# Mutating a nanobody against a Lachnospiraceae GRAM domain-containing protein

The target was a GRAM domain-containing protein from Lachnospiraceae.

Target sequence: MVTGRKDNIILKSQGTIERRSAWQIGHLYLTGNNLYFMQMNKCLFEIGLDRIIKICIIKKTWLLGCKVKQLCIDYHSVKGEQQIYLALAEPEKWVSIIKKTMALKLIERRGYNGAKPESPNDS

Starting nanobody: EVQLVESGGGLVQPGGSLRLSCVGSGRTLGDYTTGWYRQAPGQEPEFLARIFIDGKAYYADSVKGRFTISRDLAKSTVYLQMDYLKPEDTAVYYCNAKDVLISDSAWGQGTQVTVSS

Modelled complex:
């Protein structure tokens, strides 16, 4: 089973990624642990939320000065540092919800660890 | 905002070792993913290694097996152990720390590493 595909989907949108000067249409999914993009039945990429290095929105200038907002994510995979650009509706909503999900995950880690007294062997 | 200071650079003979340190102040590096980069004159910066909040480390192929990134969160310090140094490793070495949630990013001033006989 592919990790995260049977978990609760927090957000889903149709989107387009740029690959070799061509746009590929698919769907972006957010879960509590990852962000993944599906084209039909093929997963084009999967990003662990704890491997994101930067997330922002950029305005990309097209021919004749038209500007299109894109979600930009820098992350690390087994292939090294990578960057993706996604065109989708409501990119600000995506940034906000991804960061909220990351913050909740971090709080759960700290709350779980911080609620336990330190073991004498840890001193 | 976090402030970073690198140290540990210097002159070393081929085959030698150095350990670089990156000390964070103002904020703890435990909330940051921290990486090491280097730049030789006239070249683009090169990624070397990065350690994430959960302690997982990644390396560029060019240094895998020779360089080791580690951290001591109590000292707010990230290290780069460099072994089997070659003249091609000569560069200014920089650390970078990023916290995605608050969009904080910082670079250190750099430390020179020179490998020559």
């Amino acid at each position: 089973m592919v990790t995260g595909r049977k978990d609760n989907i927090i957000l889903k949108s149709q989107g387009t990624i740029e690959r070799r000067s061509a746009w590929q249409i698919g769907h972006l999914y957010l879960t509590g642990n990852n962000l993944y993009f599906m084209q039909m039945n093929k997963c084009l990429f999967e990003i662990g939320l704890d491997r994101i290095i930067k997330i922002c929105i950029i305005k990309k200038t097209w021919l004749l000065g038209c500007k299109v907002k894109q979600l930009c994510i820098d992350y690390h995979s087994v292939k090294g540092e990578q960057q993706i650009y996604l065109a989708l509706a409501e990119p600000e909503k995506w940034v906000s919800i991804i960061k909220k999900t990351m913050a909740l995950k971090l709080i759960e880690r700290r709350g779980y660890n911080g609620a336990k007294p330190e073991s004498p062997n840890d001193s | 905002e976090v402030q970073l200071v690198e140290s540990g650079g210097g002159l070393v003979q081929p085959g030698g070792s150095l350990r670089l340190s990156c000390v964070g102040s103002g904020r703890t590096l435990g909330d940051y993913t921290t990486g090491w980069y280097r730049q030789a004159p006239g070249q683009e910066p090169e990624f070397l290694a990065r350690i994430f909040i959960d302690g997982k480390a990644y390396y560029a192929d060019s240094v895998k097996g020779r360089f080791t990134i580690s951290r001591d969160l109590a000292k707010s310090t990230v290290y780069l152990q460099m072994d089997y140094l070659k003249p091609e490793d000569t560069a200014v070495y920089y650390c970078n720390a990023k916290d995605v949630l608050i969009s904080d990013s910082a670079w250190g001033q750099g430390t020179q590493v020179t490998v020559s006989s």

All structures and binding outcomes here were predicted by computer, and none was measured.

## Step 1: G30Y/D99N

Neither Gly30 in the binder's CDR1 nor Asp99 in its CDR3 had a steady target contact. G30Y/D99N was a predicted gain for binding and became the current lead.

The binder shifted, and Tyr30 lay against target Arg110, while Asn99 still had no partner. An aromatic ring against arginine plausibly helped, but so might removing the negative charge.

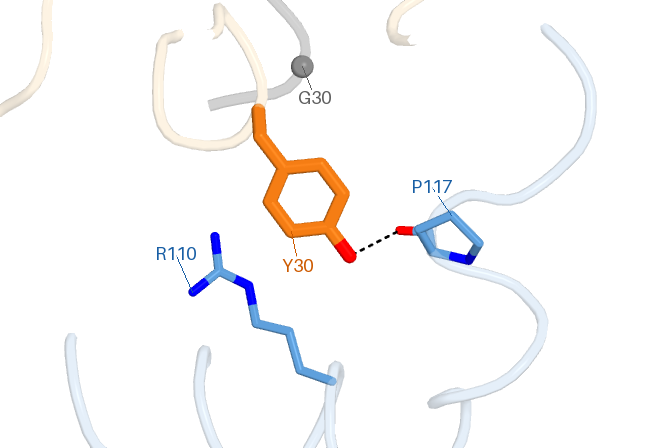
G30Y near target Arg110 and Pro117, with the old side chain gray, the new one orange and target residues blue. The close-ups each come from a single predicted structure, whose polar contacts are dashed; the text follows the consensus of the predictions, so the two can differ.

## Step 2: Y30F/Y58L

Binder Tyr30 rested on target Arg110, while Tyr58 in CDR2 hydrogen-bonded to target Arg51 and lay against it and His76. Following Y30F/Y58L, the target was expected to be bound far worse than by the current lead, which was kept.

Phe30 still touched Arg110, but Leu58 met target His76 and Val78 without Arg51. Binder Arg50 also lost its salt bridge to target Glu81. These losses made position 58 the likelier cause.

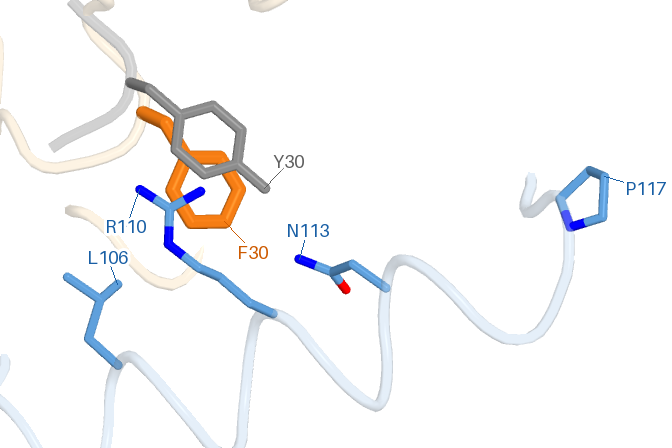
Y30F beside target Leu106 and Arg110.

## Step 3: F52H/S103D

Phe52 in CDR2 nestled against target Arg51, Ile53 and His76, and Ser103 in CDR3 hydrogen-bonded to target Lys99. In short, the prediction for F52H/S103D was far worse, and both mutations were dropped.

The variant could not be placed reliably, so its contacts were unknown. The smaller, more polar histidine may have suited that partly hydrophobic patch poorly.

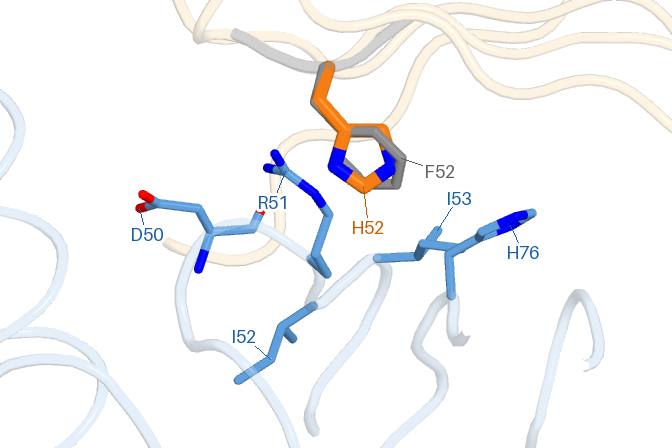
F52H laid onto the current lead's pose, near target Arg51, Ile53 and His76.

## Step 4: D31V/D54E

Asp31 in CDR1 touched target Leu106 and formed a salt bridge with Arg110. Asp54 in CDR2 paired with target Arg51, close to the like-charged Asp50. The D31V/D54E variant was predicted to bind far less strongly than the current lead and was set aside.

In a shifted pose, Val31 had no steady partner, whereas Glu54 kept both charged neighbors and reached target Arg109. Losing the CDR1 salt bridge probably hurt, though the longer glutamate may have contributed.

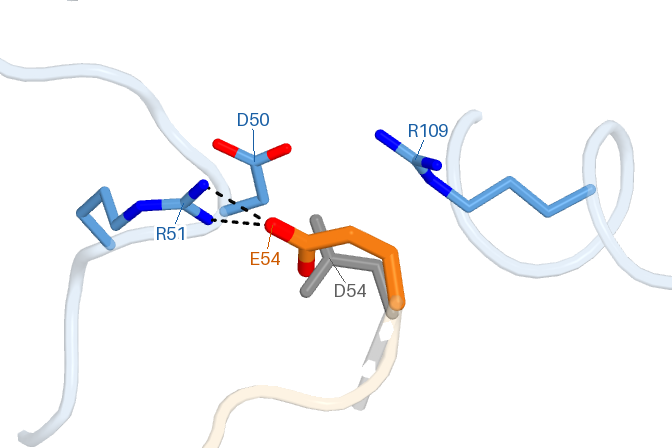
D54E among target Asp50, Arg51 and Arg109.

## Step 5: G55E/S103Y

Gly55 in CDR2 made no lasting contact, and binder Ser103 hydrogen-bonded to target Lys99. G55E/S103Y was a computed loss for binding and was not kept.

Tyr103 retained the hydrogen bond and leaned on Lys99, while Glu55 found no partner. Despite new contacts elsewhere, binder Arg50 lost its salt bridge to target Glu81, which may have outweighed them.

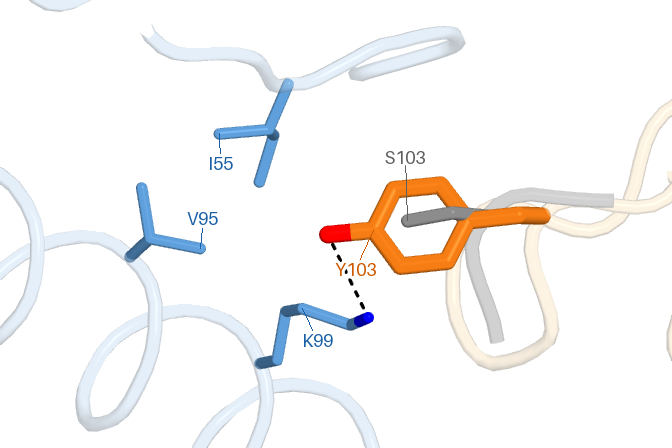
S103Y near target Ile55, Val95 and Lys99.

## Step 6: Y30G/K98Y/V100L

Binder Tyr30 touched target Arg110. In CDR3, Lys98 touched target Ile53, while Val100 met target Ile52, Ile53, Ile55 and Met102 and made a backbone hydrogen bond to Lys99. After Y30G/K98Y/V100L, modelled binding was worse than for the current lead, which stayed.

Gly30 only grazed Arg110, and Tyr98 remained on target Ile53. Leu100 lost target Ile53 and Ile55. Thinner packing at positions 30 and 100 was a plausible cause.

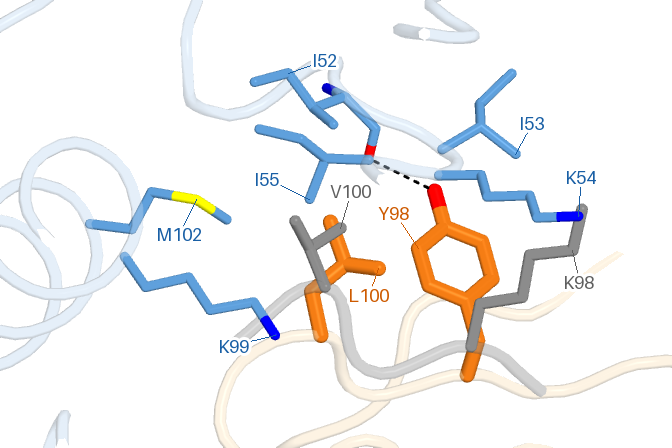
V100L and K98Y against target Ile52, Ile53, Ile55 and Met102.

## Step 7: I53S/D54P/G55P

In CDR2, the binder's own Ile53 grazed target Leu106, its Asp54 paired with target Arg51, and its Gly55 had no steady partner. The computed verdict on I53S/D54P/G55P was much worse, so it was discarded.

The pose moved, Ser53 made only faint contacts, Pro54 rested on target Arg109, and Pro55 stayed unengaged. The salt bridge was gone, and consecutive prolines may also have distorted the turn.

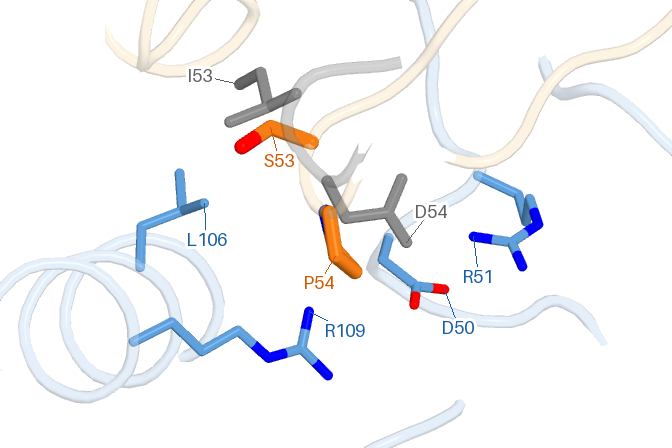
D54P and I53S near target Arg51, Leu106 and Arg109.

## Step 8: Y59R/S103P

Tyr59 in CDR2 had no regular target contact, while binder Ser103 hydrogen-bonded to target Lys99. In the prediction, Y59R/S103P seemed to bind far less strongly than the current lead, and it went no further.

No dependable binding arrangement emerged. Proline lacks serine's hydroxyl and constrains the backbone, which could have disturbed CDR3, but the arginine's effect could not be separated.

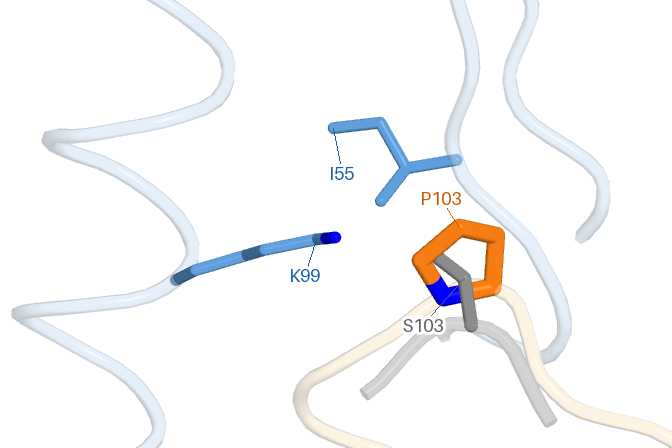
S103P overlaid on the current lead's pose, near target Ile55 and Lys99.

## Step 9: Y30V/Y58T/L101Y

Binder Tyr30 lay on target Arg110, binder Tyr58 on target Arg51 and His76, and CDR3's Leu101 on the target's helical Lys99, Met102 and Ala103. Y30V/Y58T/L101Y was a large predicted loss and was rejected.

Its placement was too uncertain to read contacts from. Replacing two contacting rings with short side chains may have removed too much surface.

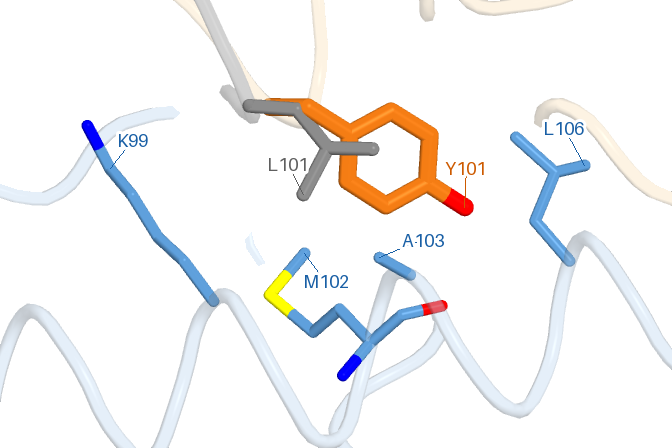
L101Y superimposed on the current lead's pose, by target Lys99, Met102 and Ala103.

## Step 10: K98Y

Binder Lys98 lay against Ile53 on a target strand. Following K98Y alone, the target was predicted to be bound better, and this variant became the current lead.

Tyr98 covered both target Ile53 and Lys54, and several other contacts rearranged. A neutral ring probably suited a hydrophobic residue beside a lysine better than another positive charge did. This suggested that the loss in step 6 depended on the accompanying mutations.

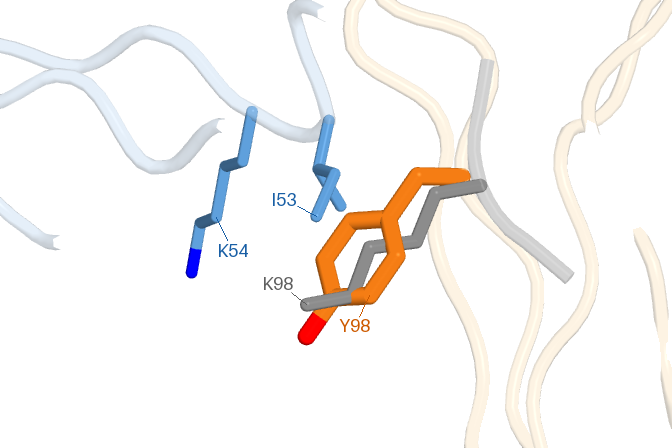
K98Y beside target Ile53 and Lys54.

## Step 11: I51Y/Y98H/V100F

Ile51 in CDR2 touched target Asp122. Binder Tyr98 covered target Ile53 and Lys54, and binder Val100 met target Ile53, Ile55, Lys99 and Met102. In a word, the prediction for I51Y/Y98H/V100F was better, making it the current lead.

Phe100 spanned target Ile52, Lys54, Ile55, Lys99 and Met102. His98 kept only target Ile53, and Tyr51 just brushed Asp122. The larger ring at 100 may have filled the space between strand and helix, although no variant tested V100F alone.

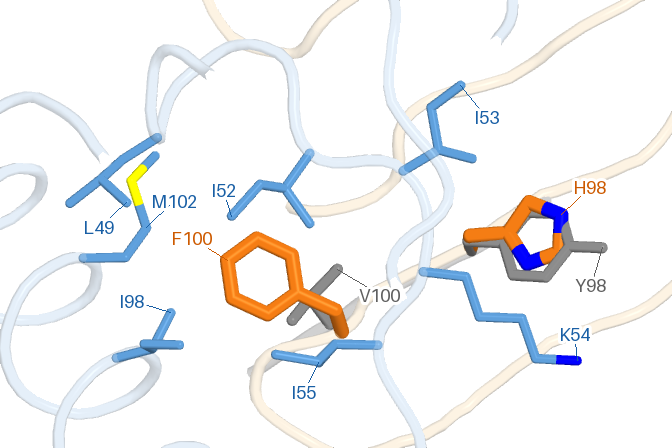
V100F and Y98H among target Ile52, Ile53, Lys54, Ile55 and Met102.

## Step 12: Y51H/F52I/L101Q

Binder Tyr51 brushed target Asp122, binder Phe52 sat on target Arg51, Ile53 and His76, and binder Leu101 touched target Lys99 and Met102. The Y51H/F52I/L101Q variant was computed to bind far more weakly than the current lead and was abandoned.

It had no trustworthy pose. As in step 3, losing Phe52 was a suspect, as was placing polar glutamine against methionine.

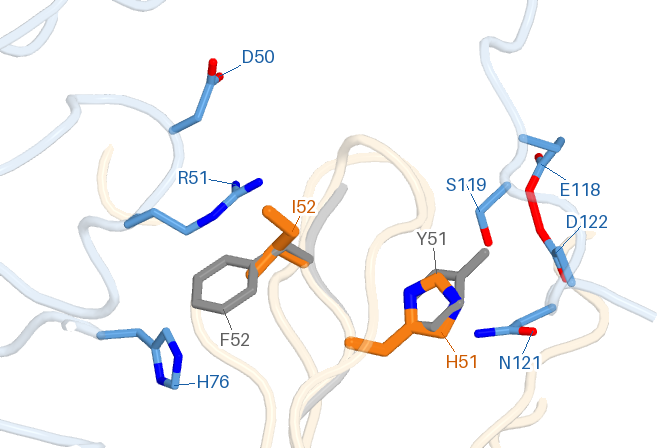
F52I and Y51H laid onto the current lead's pose, near target Arg51, His76 and Asp122.

## Step 13: F52Y/D54N/Y58H

The binder's Phe52, Asp54 and Tyr58 all engaged target Arg51, through packing, a salt bridge and a hydrogen bond. F52Y/D54N/Y58H was a heavy loss for modelled binding, leaving the current lead unchanged.

The complex could not be modelled with confidence. Each mutation looked fairly conservative, but together they probably disrupted the cradle around that arginine.

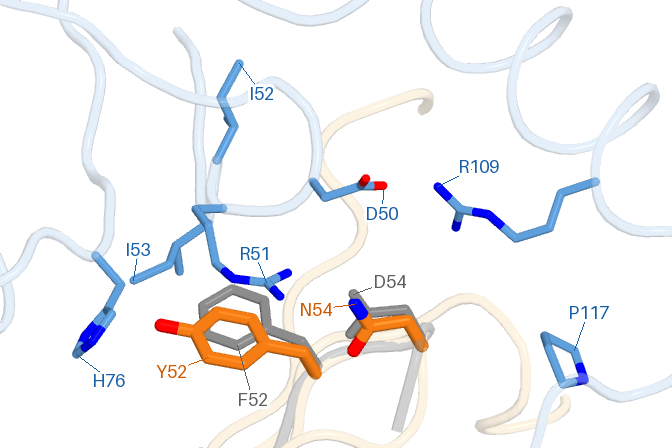
F52Y and D54N overlaid on the current lead's pose, near target Asp50, Arg51 and His76.

## Step 14: D54N

Binder Asp54 paired with target Arg51 while sitting near the target's negative Asp50. After D54N, the target was expected to be bound far worse than by the current lead, so aspartate stayed.

Asn54 lost the salt bridge and only skimmed target Asp50 and Arg109. Because asparagine is nearly the same size, this pointed to charge: attraction to Arg51 apparently outweighed repulsion from Asp50.

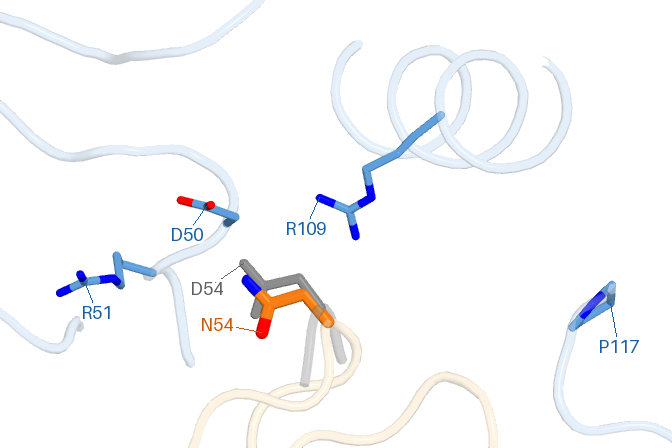
D54N beside target Asp50, Arg51 and Arg109.

## Step 15: D54S/F100L

Binder Asp54 paired with target Arg51, and binder Phe100 lay between the target's strand and helix. Put briefly, D54S/F100L was far worse in the prediction and was not adopted.

Ser54 only grazed target Arg109, while Leu100 kept its neighbors except target Lys99. Given step 14, the missing salt bridge could have explained most of the loss.

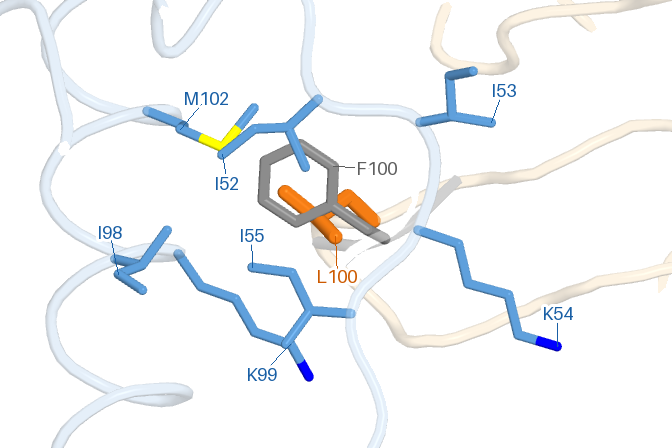
F100L among target Ile52, Ile55, Lys99 and Met102.

## Step 16: L101M

Binder Leu101 rested on target Lys99 and Met102. The L101M variant was predicted to bind about as strongly as the current lead, which was retained.

Met101 kept Met102 and traded Lys99 for target Ala103 and Leu106. One hydrophobic fit along the helix seemingly replaced an equivalent one.

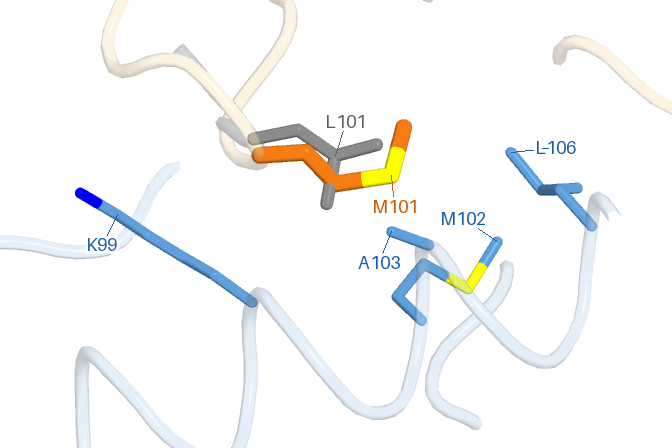
L101M along target Lys99, Met102, Ala103 and Leu106.

## Step 17: Y51I/F100L/S103D

Binder Tyr51 brushed target Asp122, binder Phe100 spanned strand and helix, and binder Ser103 hydrogen-bonded to target Lys99. Y51I/F100L/S103D was a predicted loss for binding and was dropped.

Ile51 had no steady contact, Leu100 kept the same partners, and Asp103 gained a salt bridge to Lys99. The contacts did not clearly explain the result. Leucine may have filled the space less fully, and exposed salt bridges often add little.

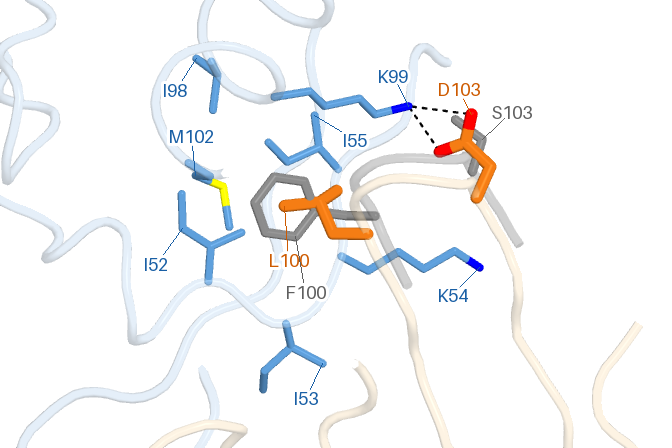
F100L and S103D near target Ile55, Lys99 and Met102.

## Step 18: Y51W

Binder Tyr51 made only glancing contact with target Asp122. Following Y51W, the target was expected to be bound about as well as by the current lead, so tyrosine stayed.

Trp51 lay against target Pro120, near the end of the chain, where an extra contact perhaps counted for little.

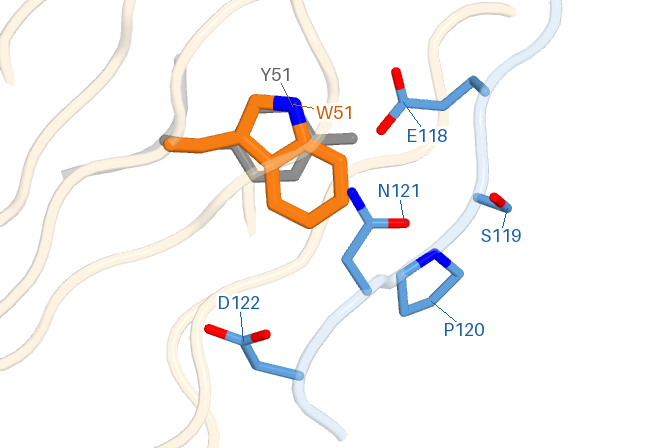
Y51W near target Pro120 and Asp122.

## What this target wants from a binder

The best design came from step 11. It carried G30Y/I51Y/K98H/D99N/V100F relative to the start and was predicted to bind far better, with a confidently modelled interface.

Final nanobody: EVQLVESGGGLVQPGGSLRLSCVGSGRTLYDYTTGWYRQAPGQEPEFLARYFIDGKAYYADSVKGRFTISRDLAKSTVYLQMDYLKPEDTAVYYCNAHNFLISDSAWGQGTQVTVSS

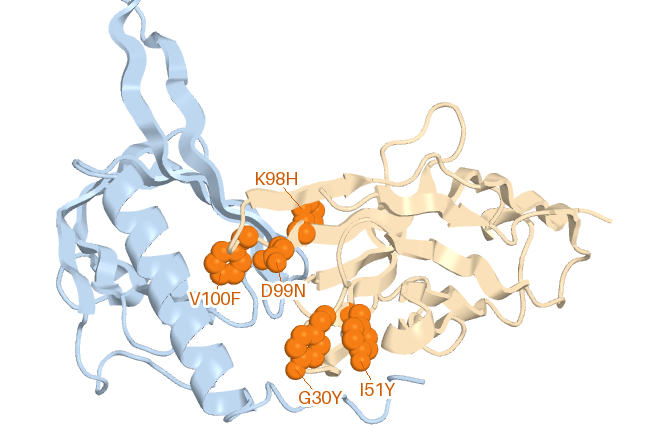
The final complex, with the target pale blue, the binder pale orange and side chains that differ from the start as orange spheres.

The predictions favored enclosing target Arg51 with the binder's aromatic Phe52, negative Asp54 and hydrogen-bonding Tyr58. The evidence was cleanest for Asp54, the only one mutated alone. Target Arg110 similarly took a ring and an acid, binder Tyr30 and Asp31. Framework Tyr37 and Arg50, never mutated, held target Glu81.

In CDR3, the favored design placed a large hydrophobic Phe100 between the target's strand and helix, and a ring instead of lysine at 98 against target Ile53. Its Ser103 hydrogen-bonded to target Lys99. Leucine and methionine served about equally at binder position 101, as did tyrosine and tryptophan at 51.

The predictions argued most directly against neutralizing binder Asp54. Every variant that replaced binder Asp31, Phe52, Tyr58 or Ser103, or introduced proline, also fared worse, although those mutations always came with others.